The target is a DUF3077 domain-containing protein from an unclassified Pseudomonas, possibly just one domain of it: MFSINSAADTEALLVNAYETLIGAGGLTSDLAETTDGKLRSQLLAIGQLLGLAGLLVDRAMEQRCPT

The starting design is an 89-residue minibinder: HMSIKLVEADEEILEKAEEIWDEIAEENDLEIEDPEDEILAMLEITANGEKFYLLFMAGPDKDDPDKALYAVFLFDEDKNLLDSAYEVQ

Modelled complex:
């Protein structure tokens, strides 16, 4: 019976989630290009928050597997 | 298998995040409008059956419209805070 190390698998899946969130940030930035006013400001803020999320995920993975 | 979906933050998660949010705002001499009125959202990330929550909070400073606080909080499935990050604009 083969067993997969769930901690390492979880970190790989979290990297994929990070990449998905960054892709969503790109989409919100594209939408902001055609949007004005308060909504544009909110879309840009969401992009900045997604950047912080990436930092957080990277830092959390580092804490799980310090080198 | 991984999925991401938008969910509502429950009271326990919000209470923990707001405590830290208030500390960050005070330490940076910021007085932020209610974050529930500006940006407040949470994502549930499911990775290999394990769940994580990312809570996003942002709001402008009351007195300086060029300043804002942006914060993200990472929780495990038991609602323990694993880490947080923030930025002051």
């Amino acid at each position: 019976m083969f067993s997969i190390n769930s901690a390492a698998d979880t970190e790989a899946l979290l990297v994929n989630a990070y990449e998905t969130l960054i892709g969503a940030g790109g989409l919100t930035s594209d939408l902001a290009e055609t949007t004005d006013g308060k909504l544009r400001s909110q879309l840009l803020a969401i992009g900045q928050l997604l950047g912080l999320a990436g930092l957080l995920v990277d830092r959390a993975m580092e804490q799980r597997c310090p080198t | 298998h991984m999925s991401i979906k938008l969910v509502e933050a429950d009271e326990e998660i919000l209470e923990k995040a707001e405590e830290i949010w208030d500390e960050i705002a005070e330490e940076n001499d910021l007085e932020i409008e209610d974050p529930e009125d500006e940006i407040l959202a949470m994502l549930e990330i499911t990775a290999n059956g394990e769940k994580f929550y990312l809570l996003f909070m942002a709001g402008p400073d009351k007195d300086d419209p060029d300043k804002a606080l942006y914060a993200v909080f990472l929780f495990d499935e038991d609602k323990n805070l694993l880490d947080s990050a923030y930025e002051v604009q």

The site is helical and largely hydrophobic. The binder lays its strands across the target's Leu13, Leu14 and Ala17 on one side and Leu49, Leu52, Ala53 and Leu56 on the other, with the target's Arg59 and Arg64 at the rim. All structures and binding outcomes here come from computation, not experiment. Each mutant is built on, and compared with, the reference, meaning the best design so far.

The first mutant puts methionine in place of the binder's His1 and valine in place of both Ile4 and Leu74. Predicted affinity falls, and no reliable binding mode emerges. Ile4, on the first strand, lay against the target's Ala17 and Thr20, and Leu74, on the fourth, against its Leu56, while His1 only grazed the target. The shorter valines may leave hydrophobic contacts out of reach.

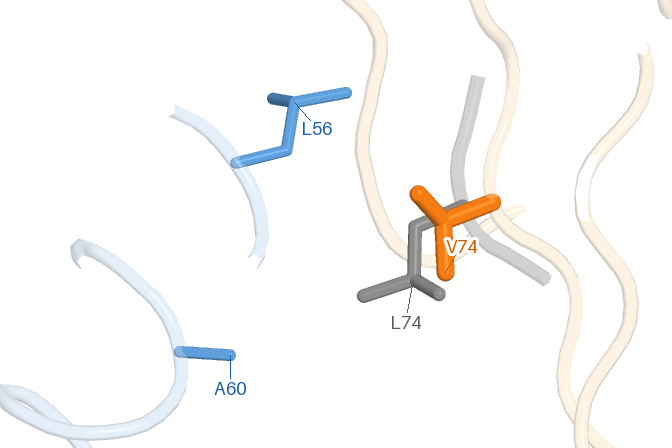
Valine in place of the binder's Leu74, near the target's Leu56 and Ala60, with the old side chain gray, the new one orange and target residues blue. Dashes in these pictures mark polar contacts in a single prediction; the discussion ignores those that don't recur across predictions.

Next, the binder takes leucine in place of Phe56 and lysine in place of Glu87. The modelled interaction gets much stronger. On the third strand, phenylalanine touched the target's Leu49, Leu50 and Ala53, whereas leucine keeps only Leu49. On the fifth, Lys87 hydrogen-bonds to the target's Gln48, which glutamate merely brushed. The binder's Ile39 also gains the target's Ala45, and its Glu36 a backbone hydrogen bond to the target's Lys38. Losing the ring may let the sheet settle closer, but either mutation could be responsible. Both enter the reference.

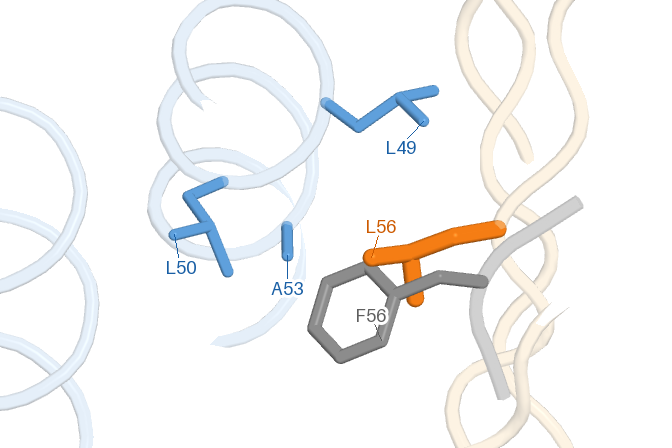
Leucine in place of the binder's Phe56, with the target's Leu49, Leu50 and Ala53.

With tyrosine in place of both Ala47 and Leu54 of the binder, predicted affinity falls sharply and the docking becomes uncertain. Ala47, on the second strand, sat against the target's Leu13 and Leu14, and Leu54, on the third, against its Ala53 and Leu56. These snug spots probably lack room for one or both rings.

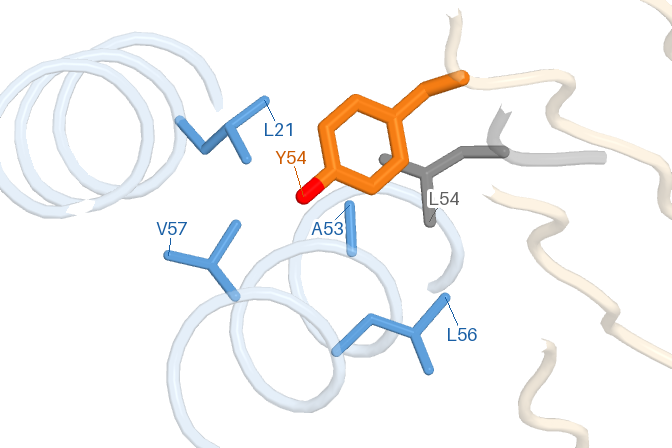
Tyrosine in place of the binder's Leu54, among the target's Leu21, Ala53, Leu56 and Val57.

Another mutant gives the binder leucine in place of Ala47, tyrosine in place of Asn48 and glutamate in place of Asp83. The modelled interaction is far weaker, with no dependable arrangement of the chains. Asn48, in a loop, hydrogen-bonded to the target's Thr10 and touched its Leu13, while Asp83 formed a salt bridge with its Arg59. Glutamate preserves that charge, so crowding at binder positions 47 and 48 is a plausible cause.

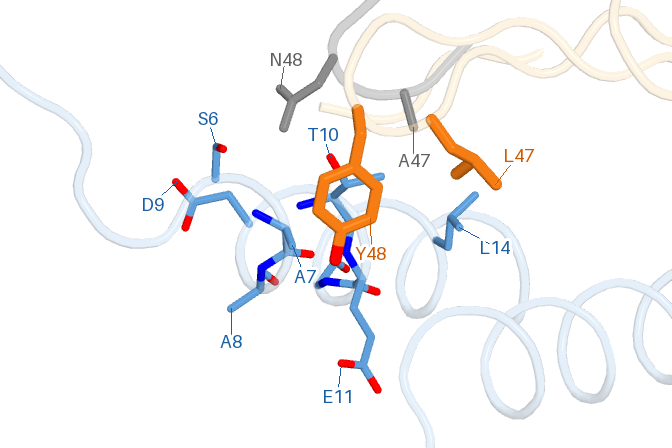
Leucine and tyrosine in place of the binder's Ala47 and Asn48, overlaid on the reference pose near the target's Asp9, Thr10 and Leu14.

Leucine in place of Phe52, asparagine in place of Leu56 and leucine in place of Ala58, all on the binder's third strand, bring a steep fall in predicted affinity. The complex cannot be modelled with confidence. Phe52 covered the target's Leu14, and the other two met its Leu49. Burying a polar amide there is likely to be costly, and a larger residue 58 may not fit.

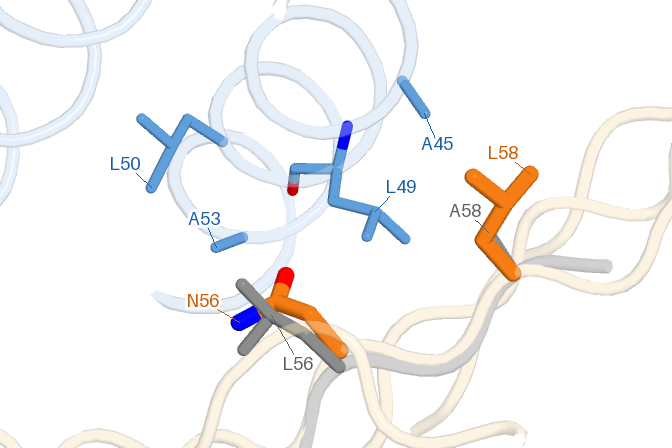
Asparagine and leucine in place of the binder's Leu56 and Ala58, overlaid on the reference pose beside the target's Ala45, Leu49 and Leu50.

Now the binder gets serine in place of Ala58, glutamate in place of Ser84 and isoleucine in place of Ala85. Predicted affinity rises. Ser58 still touches the target's Leu49, and Glu84 keeps the backbone hydrogen bond to its Arg59, although the bond between binder Glu36 and target Lys38 disappears. The clearest change is on the fifth strand, where Ala85 reached only the target's Leu56 and isoleucine adds Leu52 and Leu55. Covering those leucines is the likeliest benefit, though it is not tested alone. All three mutations carry forward.

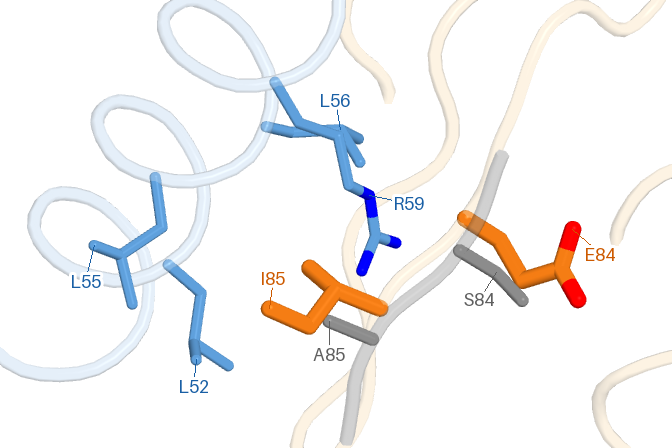
Glutamate and isoleucine in place of the binder's Ser84 and Ala85, with the target's Leu52, Leu55, Leu56 and Arg59.

Alanine in place of the binder's Leu56, together with tryptophan in place of Lys87, makes the modelled interaction much weaker and leaves the binder's placement in doubt. Alanine may be too short to cover the target's Leu49. Lysine both hydrogen-bonded to the target's Gln48 and lay along its Leu52, a double role that a rigid ring might struggle to fill.

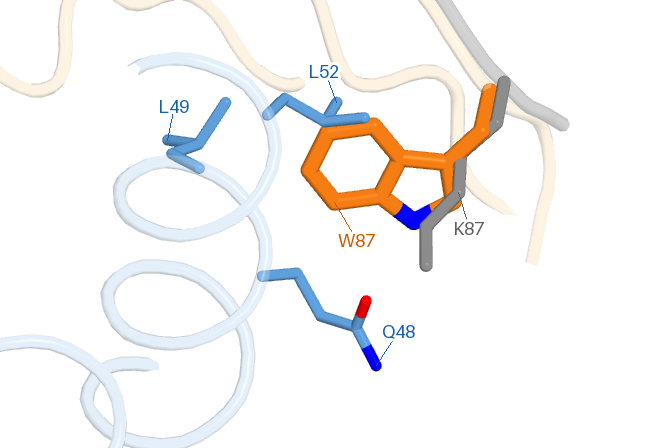
Tryptophan in place of the binder's Lys87, overlaid on the reference pose by the target's Gln48, Leu49 and Leu52.

When the binder has lysine in place of Glu50 and alanine in place of Phe73, predicted affinity falls. Glu50, on the third strand, formed a salt bridge with the target's Arg64, and lysine sets a like charge beside it. Repulsion is a natural explanation. Binder residue 73 hardly meets the target in either form, though losing its ring could loosen the binder's own fold.

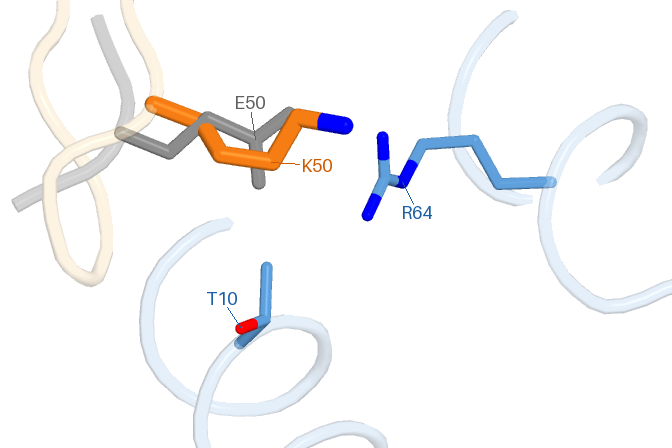
Lysine in place of the binder's Glu50, near the target's Thr10 and Arg64.

The following mutant has asparagine in place of the binder's Ile45 and glutamate in place of Asp83. The modelled interaction weakens greatly. Glu83 retains aspartate's contacts with the target's Leu56 and Arg59, whereas residue 45, on the second strand, shifts from the target's Ala17 to Leu13. The binder makes new contacts with the target's Thr10 and Leu13, but its Ile4, Asp37 and Ile39 lose the target's Leu21, Lys38 and Ala45, respectively. A polar group in a hydrophobic patch may be unseating the sheet.

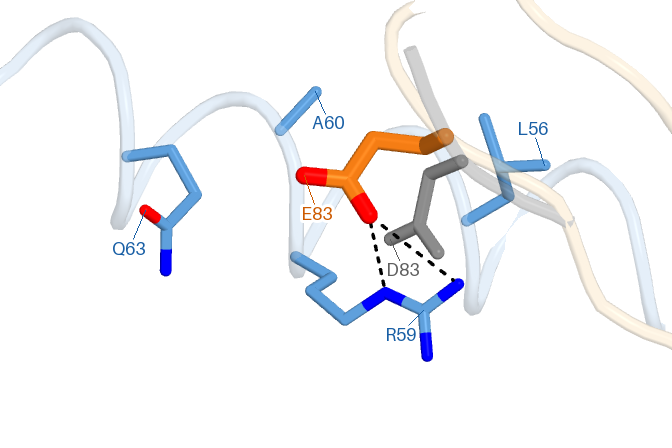
Glutamate in place of the binder's Asp83, with the target's Leu56, Arg59, Ala60 and Gln63.

Two binder loops change next, with glutamine in place of Met2 and asparagine in place of Asp37. Predicted affinity drops. Glutamine keeps the target's Leu13 and Asn16 but gives up Ala17, and neutral asparagine cannot keep the salt bridge to its Lys38. The binder's Lys87 also leaves the target's Leu52. Any of these losses could contribute.

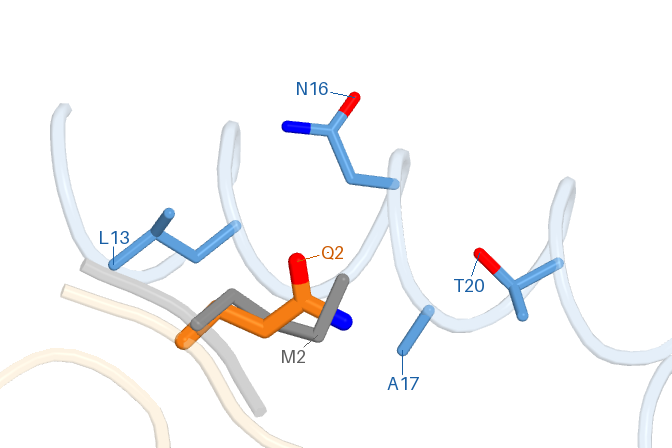
Glutamine in place of the binder's Met2, beside the target's Leu13, Asn16, Ala17 and Thr20.

On the binder's fifth strand, serine in place of Asp83 and leucine in place of Glu84 leave the modelled interaction far weaker, without a trustworthy bound structure. Both residues engaged the target's Arg59, one by salt bridge and the other through its backbone. Removing their negative charge probably makes this edge a poorer match for arginine.

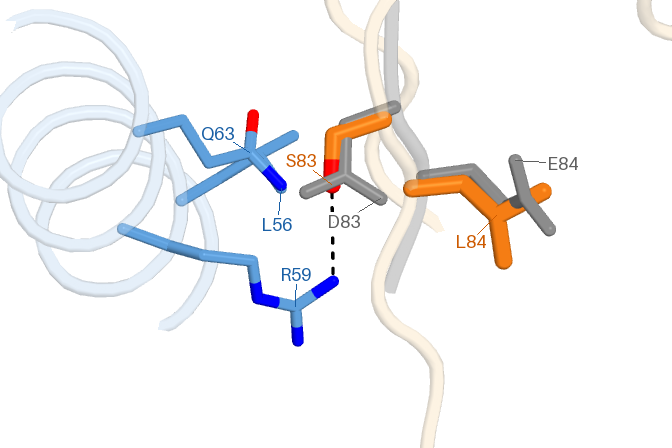
Serine and leucine in place of the binder's Asp83 and Glu84, near the target's Leu56, Arg59 and Gln63.

With arginine in place of the binder's Tyr70 and threonine in place of Gln89, predicted affinity holds about level. Tyr70, on the fourth strand, covered the target's Ala45, Gln48 and Leu49. Arginine gives up Leu49 but hydrogen-bonds to Gln48, while binder residues 87 and 89 lose their bonds to that glutamine and Lys87 slips off the target's Leu52. The gain may offset the losses. The reference stays.

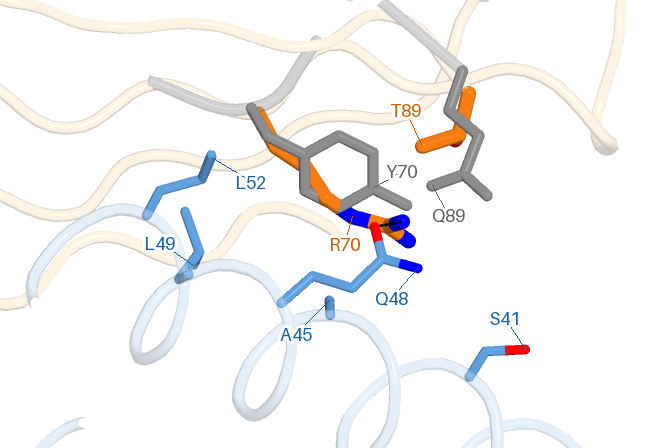
Arginine and threonine in place of the binder's Tyr70 and Gln89, around the target's Ala45, Gln48 and Leu49.

A further binder mutant combines arginine in place of Glu50, isoleucine in place of Leu56 and glutamate in place of Asp83. Predicted affinity falls a long way, and no convincing complex forms. Arginine would bring positive charge to the target's Arg64, and isoleucine's branching might fit its Leu49 less well. Glu83 can keep the salt bridge, as seen earlier, but every mutant carrying it fares poorly, so it remains a suspect too.

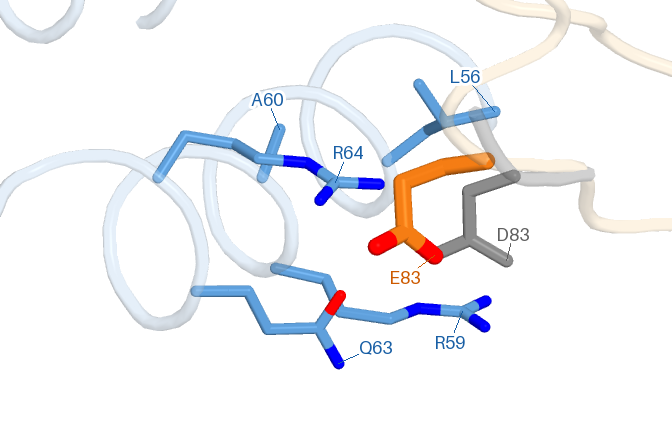
Glutamate in place of the binder's Asp83, with the target's Leu56, Arg59, Gln63 and Arg64.

The binder then receives leucine in place of Ile4 and valine in place of Gln89, and the modelled interaction gets weaker. Leucine keeps the target's Thr20 and Leu21 but misses Ala17, suggesting that shape matters as well as hydrophobicity. Valine has no polar group to replace glutamine's hydrogen bond to the target's Gln48.

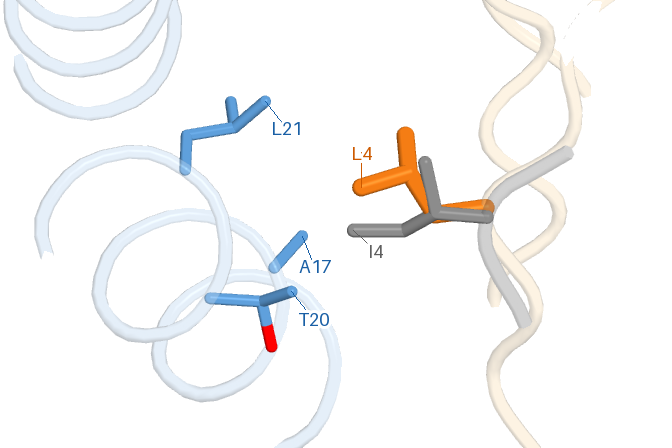
Leucine in place of the binder's Ile4, against the target's Ala17, Thr20 and Leu21.

Serine in place of the binder's His1 and glycine in place of Ala47 make the modelled interaction stronger. Ser1 has no lasting target contact, and Gly47 only skims the target's Leu13, where alanine met Leu13 and Leu14. Around it, the binder's Ile45 takes up the target's Leu13 as Asn48 leaves it, and Asn48 and Glu50 hydrogen-bond to the backbone of the target's Asp9 and Thr10, respectively. The salt bridge to its Arg64 is lost. Glycine may let this loop nestle closer, although serine's share is unknown. Both join the reference.

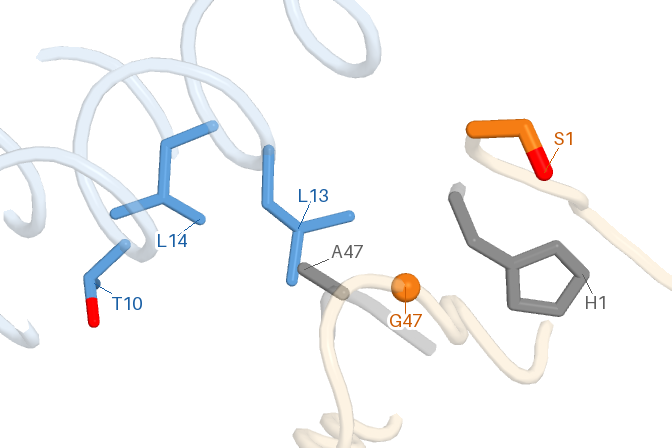
Serine and glycine in place of the binder's His1 and Ala47, with the target's Thr10, Leu13 and Leu14.

With arginine in place of Asn48, isoleucine in place of Tyr70 and tyrosine in place of Asp83 in the binder, predicted affinity falls heavily and the binding mode is unresolved. The mutations put at risk the hydrogen bond to the target's Asp9, the broad cover over its Ala45, Gln48 and Leu49, and the salt bridge to its Arg59. Their effects cannot be separated.

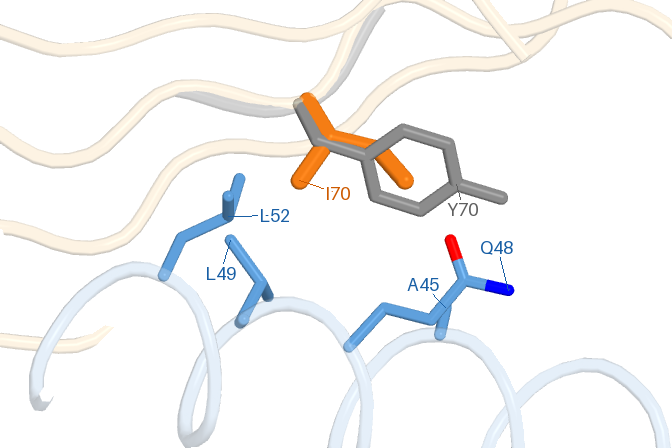
Isoleucine in place of the binder's Tyr70, near the target's Ala45, Gln48, Leu49 and Leu52.

The best design overall carries Ser1, Gly47, Leu56, Ser58, Glu84, Ile85 and Lys87. Its interface is confidently modelled, and its predicted affinity is far above that of the start: SMSIKLVEADEEILEKAEEIWDEIAEENDLEIEDPEDEILAMLEITGNGEKFYLLLMSGPDKDDPDKALYAVFLFDEDKNLLDEIYKVQ

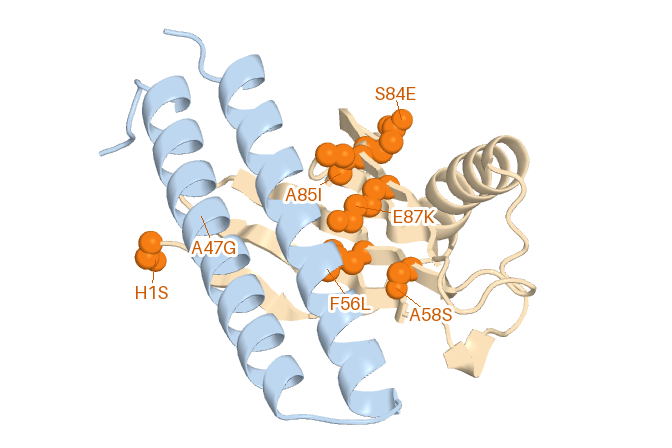
The whole final complex, with the target pale blue, the binder pale orange and side chains that differ from the start as orange spheres.

Since the mutations come in groups, the preferences at single positions are inferences. The predictions favor close-fitting hydrophobic cover on both target patches. The binder's Met2, Ile4, Ile45 and Phe52 cover the one around the target's Leu13, Leu14 and Ala17. Its Ile39, Leu56, Tyr70, Val72, Leu74 and Ile85 cover the one from the target's Ala45 to Leu56. Binder position 47 does best as glycine and 58 as a small residue.

At the rim, the predictions favor complementary polar groups on the binder: Asp83 and Glu84 by the target's Arg59, Asp37 by its Lys38, Lys87 and Gln89 by its Gln48, and Asn48 and Glu50 by its Asp9 and Thr10. They argue against bulk at binder position 47, amides at 45 and 56, positive charge near the target's Arg64, and removing the negative charge beside its Arg59.